# Designing a minibinder against a DUF6631 family protein

Exposed leucines and alanines offer a binder something to bury, but charged groups lie among them, and covering a charge without giving it a partner is costly. A largely helical site on a DUF6631 family protein from Rhodanobacteraceae poses this problem to a 79-residue minibinder. All structures and binding effects described here come from prediction rather than measurement.

Target sequence: MSVGAKPEDGEKDLAVLFPGRSATIADRIVAMRELNFVESLQHGGQIASLAEAMSAVALQGQLDDLDSLRQVFADRHEQVLDLIAVSCDQEPSWVRTLDARDGENLLLLWWAVHADFFLRRVLTRVQLELLRKVGARDGQTSSRPSPNLGTTRNGSVTTPTVS

Starting binder: NFQLLEALFENFLSVLDFAIDDFNNEFLIDLLSRAFRRFLRYFVRRFADDDDDDEEEIEDYYEDRLERHLERRRRRRRR

Predicted structure:
Amino acid sequence: MSVGAKPEDGEKDLAVLFPGRSATIADRIVAMRELNFVESLQHGGQIASLAEAMSAVALQGQLDDLDSLRQVFADRHEQVLDLIAVSCDQEPSWVRTLDARDGENLLLLWWAVHADFFLRRVLTRVQLELLRKVGARDGQTSSRPSPNLGTTRNGSVTTPTVS
Amino acid sequence: NFQLLEALFENFLSVLDFAIDDFNNEFLIDLLSRAFRRFLRYFVRRFADDDDDDEEEIEDYYEDRLERHLERRRRRRRR
């Protein structure tokens, strides 16, 4: 046991008090939170762009390929840095000054907090695309039993023979 | 202290349940399982220090919890 391992019990006490959502990054205690409703609206374009790119990776079966995911983030680095900065209440300029180790740790903290948020969007996009491929095949048969939206609810979208 | 890793694991289980319950799509379930295992290994290596020679044990712990969770979900679908 080294002397340097014990001198700052206060830092460990802070981690116990604020578990699971904070880390020390470049000598700052950073609290990472999920984007709130207003923030998700304000950044809706960036969120959608990131989710679409991740969905493309997922459709290729490569969501476990860290290089592909890193490229998605790299191609959108300004947007990703902005989302991170908002999520931890820091200036984007501070995030840009981080060295590679600290920057990656901040990104991983951000991802740990937002994985559920983004992956649900990714899975929904992937599933809709898979259904679209199947629905396009099935939806063109003469045995389509779907209610005509314009006839029974909001008018016919297709031309059923009876209407 | 691995509270952040536990939060990540719980988030992935939540997404896995979403994929099972809403889509019942083996491609998505397998994709998420593989992604979680890769993220787990990467996360453990980034946040473990030299005193955590137990990296393999931590990985095994979460992988075992994942496999048990998937097995429980598989049995429920067969009932």
């Amino acid at each position: 046991m080294s002397v340097g391992a014990k001198p700052e019990d206060g830092e460990k006490d802070l981690a116990v008090l604020f578990p699971g959502r904070s880390a020390t990054i470049a000598d700052r205690i950073v609290a990472m939170r999920e984007l709130n409703f207003v923030e998700s609206l304000q950044h809706g374009g960036q969120i959608a762009s990131l989710a679409e790119a991740m969905s493309a990776v997922a459709l290729q079966g490569q969501l476990d390929d860290l290089d592909s995911l890193r490229q998605v983030f790299a191609d959108r680095h300004e947007q990703v840095l902005d989302l991170i900065a908002v999520s931890c209440d820091q200036e984007p300029s501070w995030v840009r000054t981080l060295d590679a180790r600290d920057g990656e740790n901040l990104l991983l903290l951000w991802w740990a907090v937002h994985a559920d948020f983004f992956l649900r969007r990714v899975l929904t996009r992937v599933q809709l695309e898979l259904l679209r491929k199947v629905g396009a095949r099935d939806g063109q048969t003469s045995s389509r039993p779907s209610p005509n939206l314009g006839t029974t609810r909001n008018g016919s979208v297709t031309t059923p023979t009876v209407s | 202290n691995f509270q952040l890793l536990e939060a990540l694991f719980e988030n992935f289980l939540s997404v896995l349940d979403f994929a099972i319950d809403d889509f019942n799509n083996e491609f998505l379930i397998d994709l998420l399982s593989r992604a979680f295992r890769r993220f787990l290994r990467y996360f453990v290596r980034r946040f473990a220090d030299d005193d955590d020679d137990d990296e393999e044990e931590i990985e095994d712990y979460y992988e075992d919890r994942l496999e048990r969770h998937l097995e429980r979900r598989r049995r429920r679908r067969r009932r």

Binder helix 1 runs along the target from L109 to Q127, while helix 2 reaches target A58 to L69 and R101 to W111. Every swap is in the binder, and each design is built on and compared with the current lead, initially the starting sequence.

## Design 1: L32W+F47P

L32W+F47P is predicted to be strongly deleterious. Binder L32 originally rests on target L123, and F47 on target N105 and L108, but the variant has no reliable pose. Tryptophan may crowd the interface, and proline may disrupt helix 2.

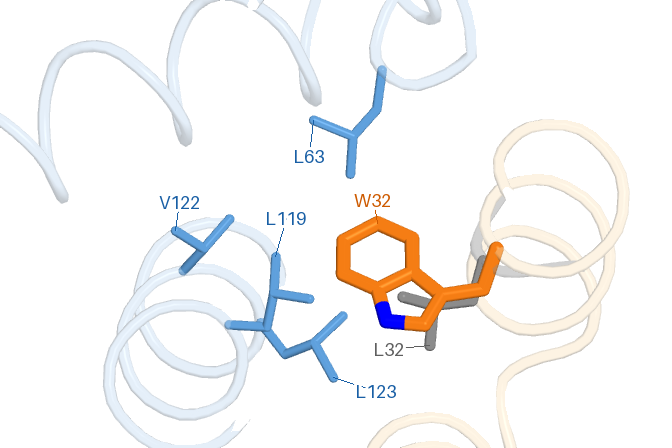
L32W near target L119 and L123, with the old side chain gray, the new one orange and target residues blue. Dashes in these pictures mark polar contacts in a single prediction; the text goes by what most predictions agree on, which may be fewer bonds.

## Design 2: L32P+R38M

With L32P+R38M, the modelled interface deteriorates. P32 still touches target L123, and M38 keeps the arginine's contacts with target D64 and L66 while adding L69. However, binder N25 loses its hydrogen bond to target Q127. Proline lacks the amide hydrogen a helix needs, and methionine removes a positive charge beside an aspartate, so either could be responsible.

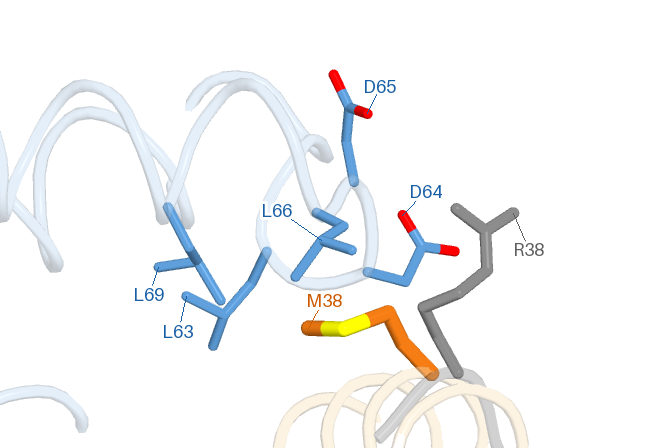
R38M beside target D64, L66 and L69.

## Design 3: F18M+N25P

F18M+N25P is computed to be highly unfavorable. M18 contacts target R120 and L123 as phenylalanine does, but proline in the binder's loop gives up the hydrogen bond to target Q127. The pose shifts, and binder L4, F12 and V15 each lose a leucine partner. An altered loop may misalign the helices.

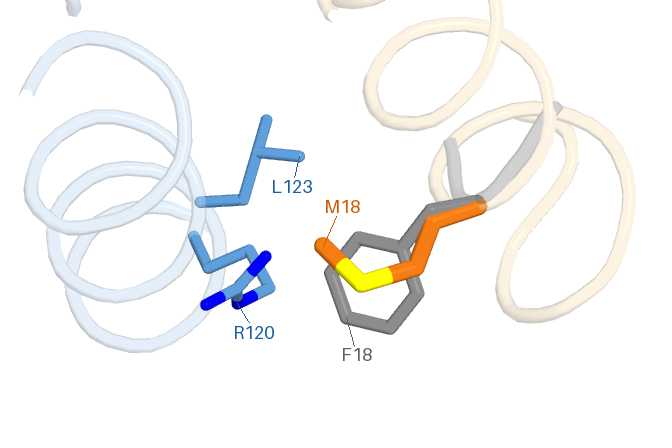
F18M near target R120 and L123, with the old binder laid onto the new pose.

## Design 4: S14Y+R46K

The pair S14Y+R46K is predicted to be deleterious. Y14 lies against target D116 and R120, losing serine's hydrogen bond to R120. K46 gains a salt bridge with target E104 but drops the hydrogen bonds to target N105 and the R101 backbone. The new charge pair may not repay these losses.

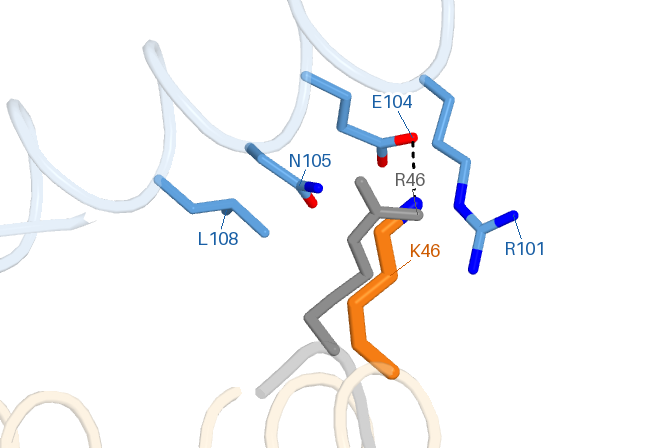
R46K among target R101, E104, N105 and L108.

## Design 5: L32W+R38I

The modelled interface deteriorates sharply with L32W+R38I. No dependable pose remains to replace the contacts of L32 with target L123 and of R38 with target D64 and L66. Both designs containing W32 lose their pose, which suggests limited room there, although the swap is never tested alone.

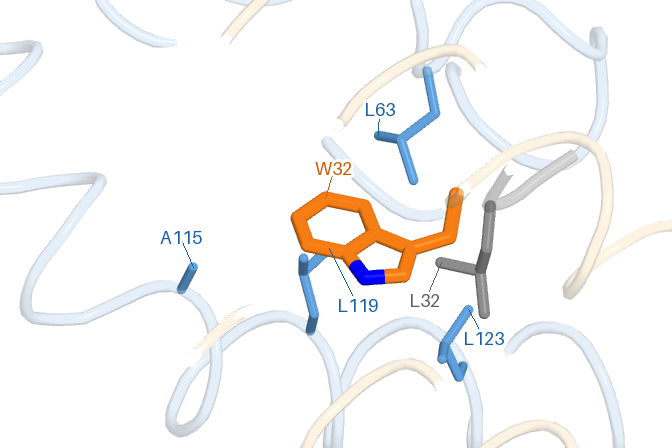
L32W facing target L63, A115, L119 and L123.

## Design 6: F18D+F39L

F18D+F39L is computed to be very unfavorable. In the current lead, F18 covers target R120 and L123, and F39 covers target L66, L69 and W111. The variant cannot be placed with confidence. Aspartate might suit the arginine, but it would put charge beside a leucine, while L39 offers less surface than a ring.

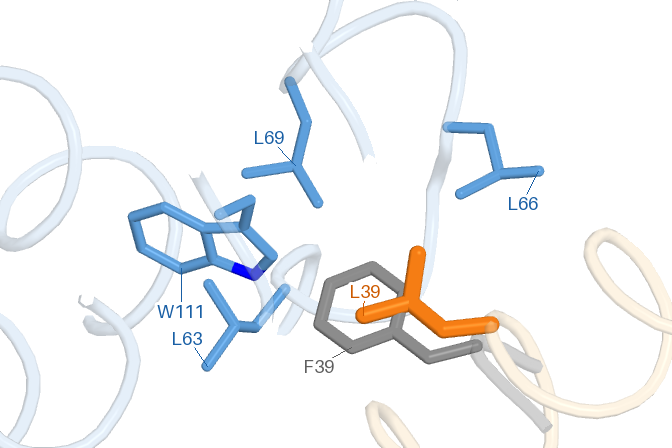
F39L near target L66, L69 and W111.

## Design 7: L28E+A35E

For L28E+A35E, the predicted effect is severely deleterious. Binder L28 normally meets target L123 and V126, and A35 meets target L63. With glutamates there, no convincing pose emerges, plausibly because carboxylates would shed water without finding polar partners.

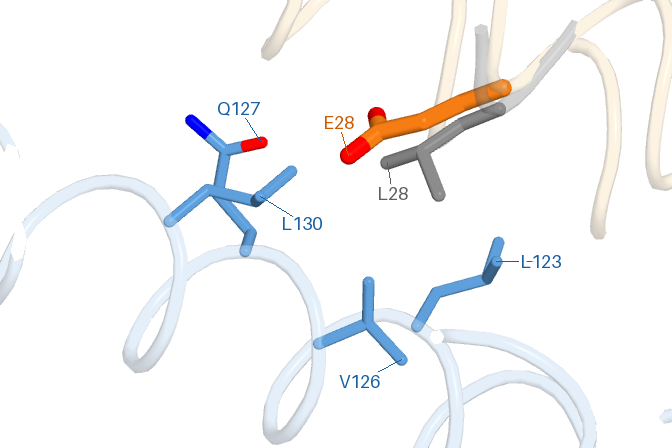
L28E near target L123 and V126, with the variant laid onto the earlier design's pose.

## Design 8: A7I+E59Q

With A7I+E59Q, the modelled interface improves, and this design becomes the current lead. A7 has no lasting target contact, whereas I7 reaches target G20, R21, A112 and V113. Binder N11 also gains a hydrogen bond to the target V113 backbone. Position 59, in helix 3, stays off the interface. Added nonpolar burial by isoleucine is the likelier cause, though the change in charge could contribute.

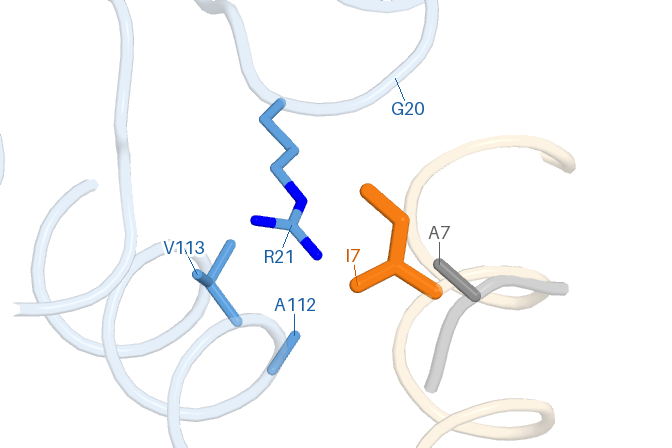
A7I among target G20, R21, A112 and V113.

## Design 9: V15W+F39I

V15W+F39I is predicted to be strongly deleterious. V15 sits on target D116, L119 and L123, while W15 spreads over target W111, A115, F118, L119 and V122. I39 keeps only target L69. The pose moves, and binder L4, I7 and L8 lose contacts, so the large ring may win its partners by displacing helix 1.

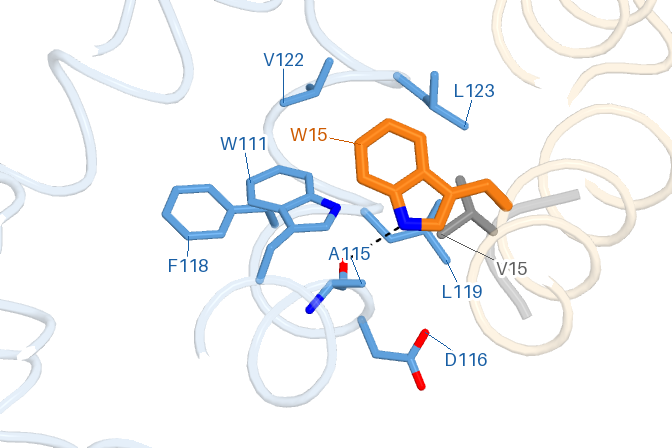
V15W with target W111, A115, F118, L119 and V122.

## Design 10: L4Y+S14A

L4Y+S14A is predicted to be neutral, so neither swap is kept. Y4 retains target L109 and exchanges A112 for A23 and L108. A14 only grazes target D116 and R120, to which serine hydrogen-bonds in the current lead. Those bonds may be worth little, or the tyrosine may offset their loss.

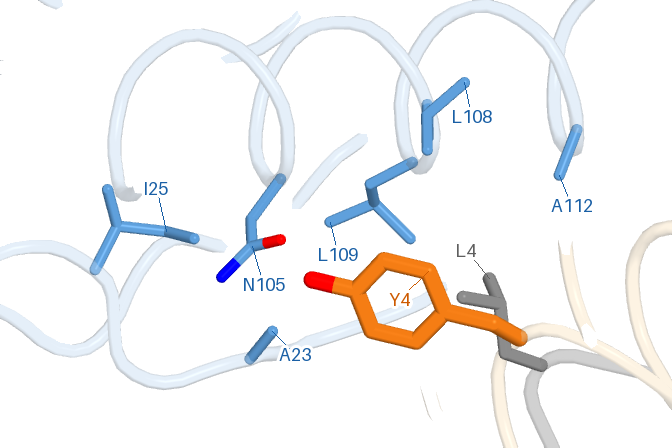
L4Y near target A23, L108 and L109.

## Design 11: F39Q+R46Y

F39Q+R46Y is computed to be favorable, and the current lead now carries both swaps along with A7I+E59Q. Q39 gives up target L66 and L69 but stays against W111 and hydrogen-bonds to it. Y46 preserves the hydrogen bonds to target N105 and the R101 backbone, and lies along target E104, N105 and L108.

Glutamine can pair with an indole NH, which the leucine and isoleucine tried here cannot. Tyrosine supplies both a broad face and a hydroxyl, keeping bonds that lysine loses. Either swap could account for the gain.

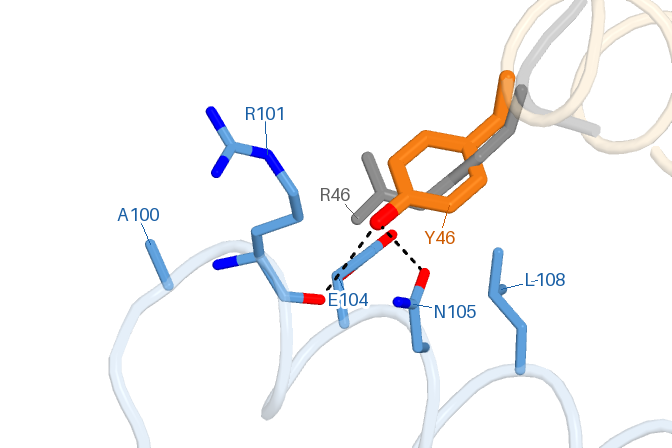
R46Y against target R101, E104, N105 and L108.

## Design 12: V15A+A35V

The modelled interface is essentially unchanged by V15A+A35V, and the current lead stays. A15 keeps target L119, loses L123 and makes a backbone hydrogen bond to target D116. V35 adds target D64 to its L63 contact, but binder L31 leaves target A58, G61 and L63. Gains and losses may cancel.

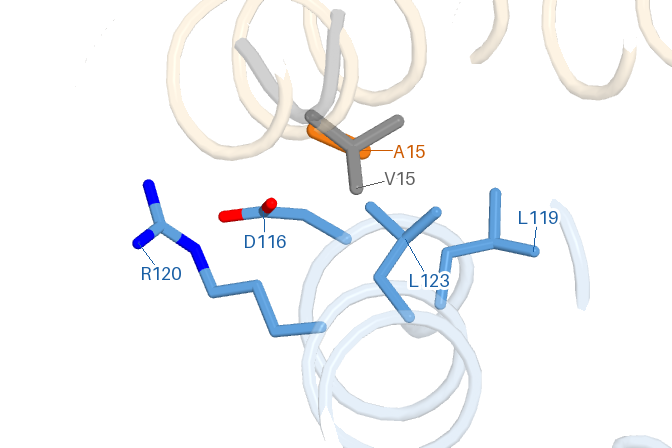
V15A beside target D116, L119 and L123.

## Design 13: S14E+Y42D

S14E+Y42D is computed to be highly unfavorable. E14 trades serine's hydrogen bonds for a salt bridge with target R120. D42 keeps only target L66, abandoning tyrosine's contact with target L108 and its hydrogen bonds to R70 and E104. Losing the ring is a plausible cause, and the new carboxylates may also be repelled by target E104 and D116.

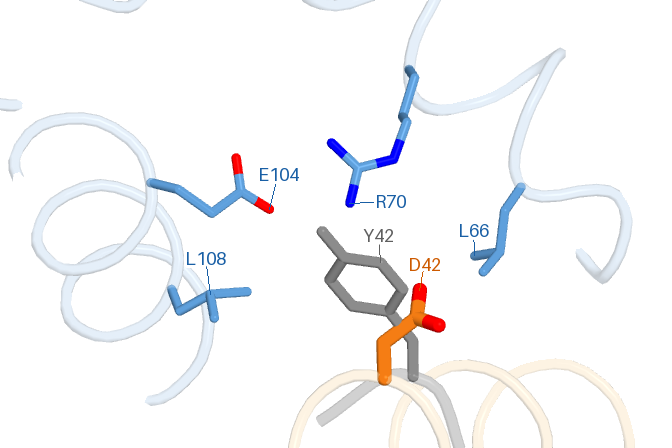
Y42D among target L66, R70, E104 and L108.

## Design 14: S14G+V15A

The predicted effect of S14G+V15A is neutral, and neither swap is adopted. The serine hydroxyl and valine's contact with target L123 disappear, while the backbones of G14 and A15 hydrogen-bond to target R120 and D116, respectively. Small residues may let the helix approach closely enough to compensate.

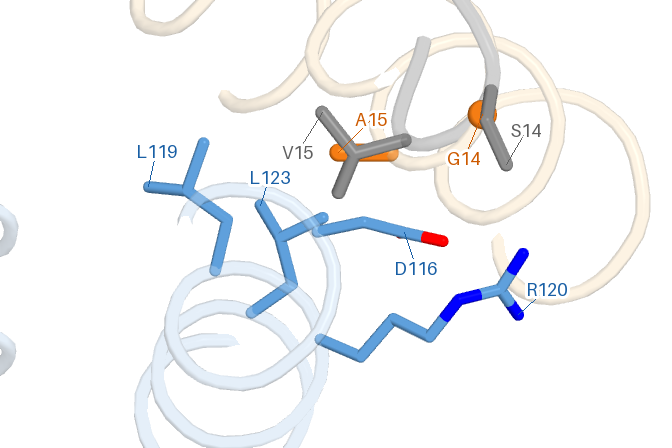
S14G and V15A facing target D116, L119 and R120.

## Design 15: R34K+A35V

R34K+A35V leaves the modelled interface about level with the current lead, which stands. K34 only brushes target D64, losing arginine's salt bridge and its hydrogen bond to the target G61 backbone. V35 again touches target L63 and D64 as binder L31 loses its contacts. The salt bridge appears dispensable in this setting.

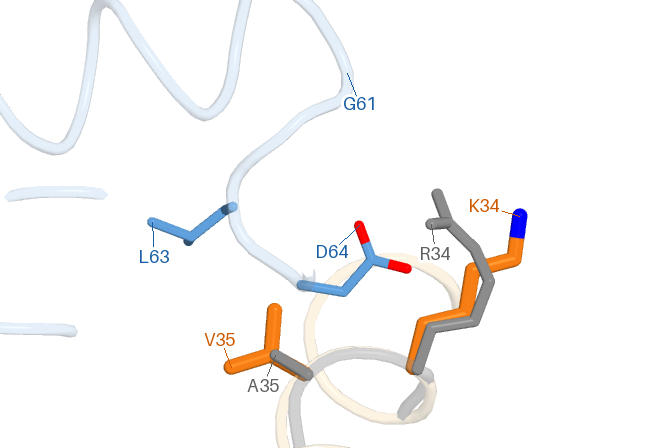
R34K and A35V near target G61, L63 and D64.

## Design 16: F18Y+F23L

F18Y+F23L is predicted to be neutral and is not carried forward. Y18 stays on target R120 and exchanges L123 for a hydrogen bond to T124. L23 loses target T124, keeps L123 and Q127, and hydrogen-bonds to Q127 through its backbone. Polar gains may balance the reduced packing.

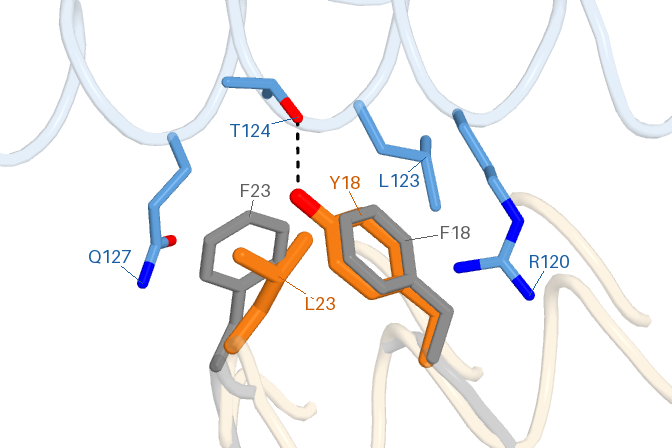
F18Y and F23L beside target R120, L123, T124 and Q127.

## Design 17: S14G+A35V

With S14G+A35V, the modelled interface holds roughly steady, and the current lead remains. G14 replaces serine's bonds with a backbone hydrogen bond to target R120, and V35 extends from target L63 to D64. Binder N11 shifts a hydrogen bond from the target V113 backbone to those of A115 and D116, suggesting that alternative arrangements serve about equally well.

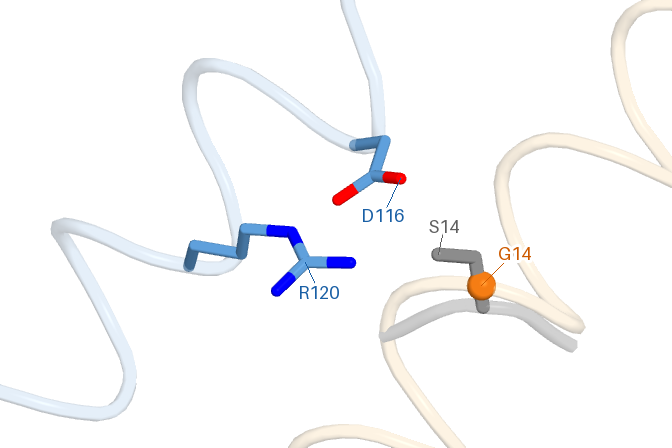
S14G next to target D116 and R120.

## Design 18: A35V+E71D

A35V+E71D is computed to be neutral, so it is not retained. Neither residue at binder position 71 makes a stable target contact. V35 adds target D64, while binder L31 and R34 let go of target G61. L31 loses that contact in every design containing V35, so the extra bulk probably redistributes packing without strengthening it.

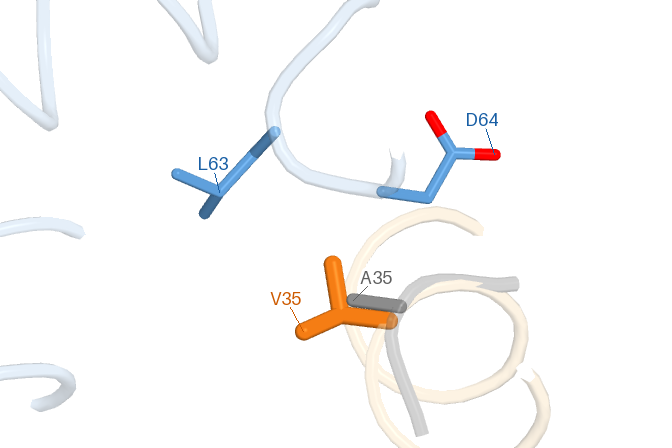
A35V against target L63 and D64.

## What this target wants from a binder

The best design combines A7I+E59Q+F39Q+R46Y. It is predicted to bind far better than the start, with a confidently modelled interface.

Final binder: NFQLLEILFENFLSVLDFAIDDFNNEFLIDLLSRAFRRQLRYFVRYFADDDDDDEEEIQDYYEDRLERHLERRRRRRRR

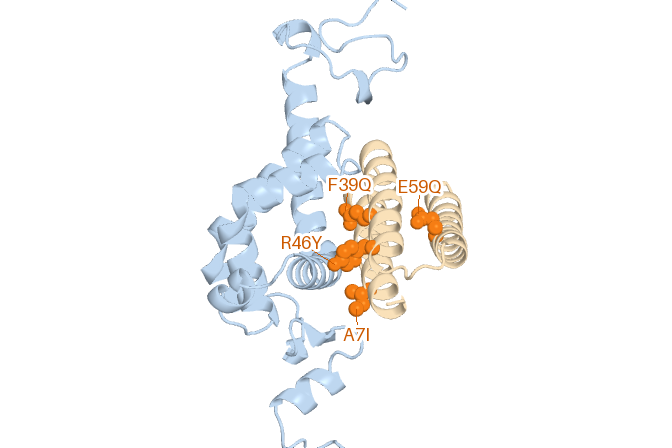
The final complex, with the target pale blue, the binder pale orange and side chains that differ from the start as orange spheres.

Since the swaps come in pairs, preferences at single positions are inferences. The predictions favor a nonpolar core, with binder F12, V15, F18, F23, L28 and L32 covering target L119, L123 and V126, and L31 and A35 meeting target L63. Helix 1 appears to benefit from a branched hydrophobe at position 7, reaching target A112 and V113.

Around target L108 and W111, they favor side chains that both pack and hydrogen-bond: binder Q39, Y42 and Y46. At the loop, they favor keeping N25 paired with target Q127. Small residues at binder 14 and 15, valine at 35 and conservative swaps at 4, 18, 23 and 34 are tolerated without a predicted gain.

The predictions argue against proline in helix 2 or at 25, tryptophan at 15 or 32, and acidic residues at 18, 28, 35 or 42. A new salt bridge does not appear to make up for lost packing or hydrogen bonds.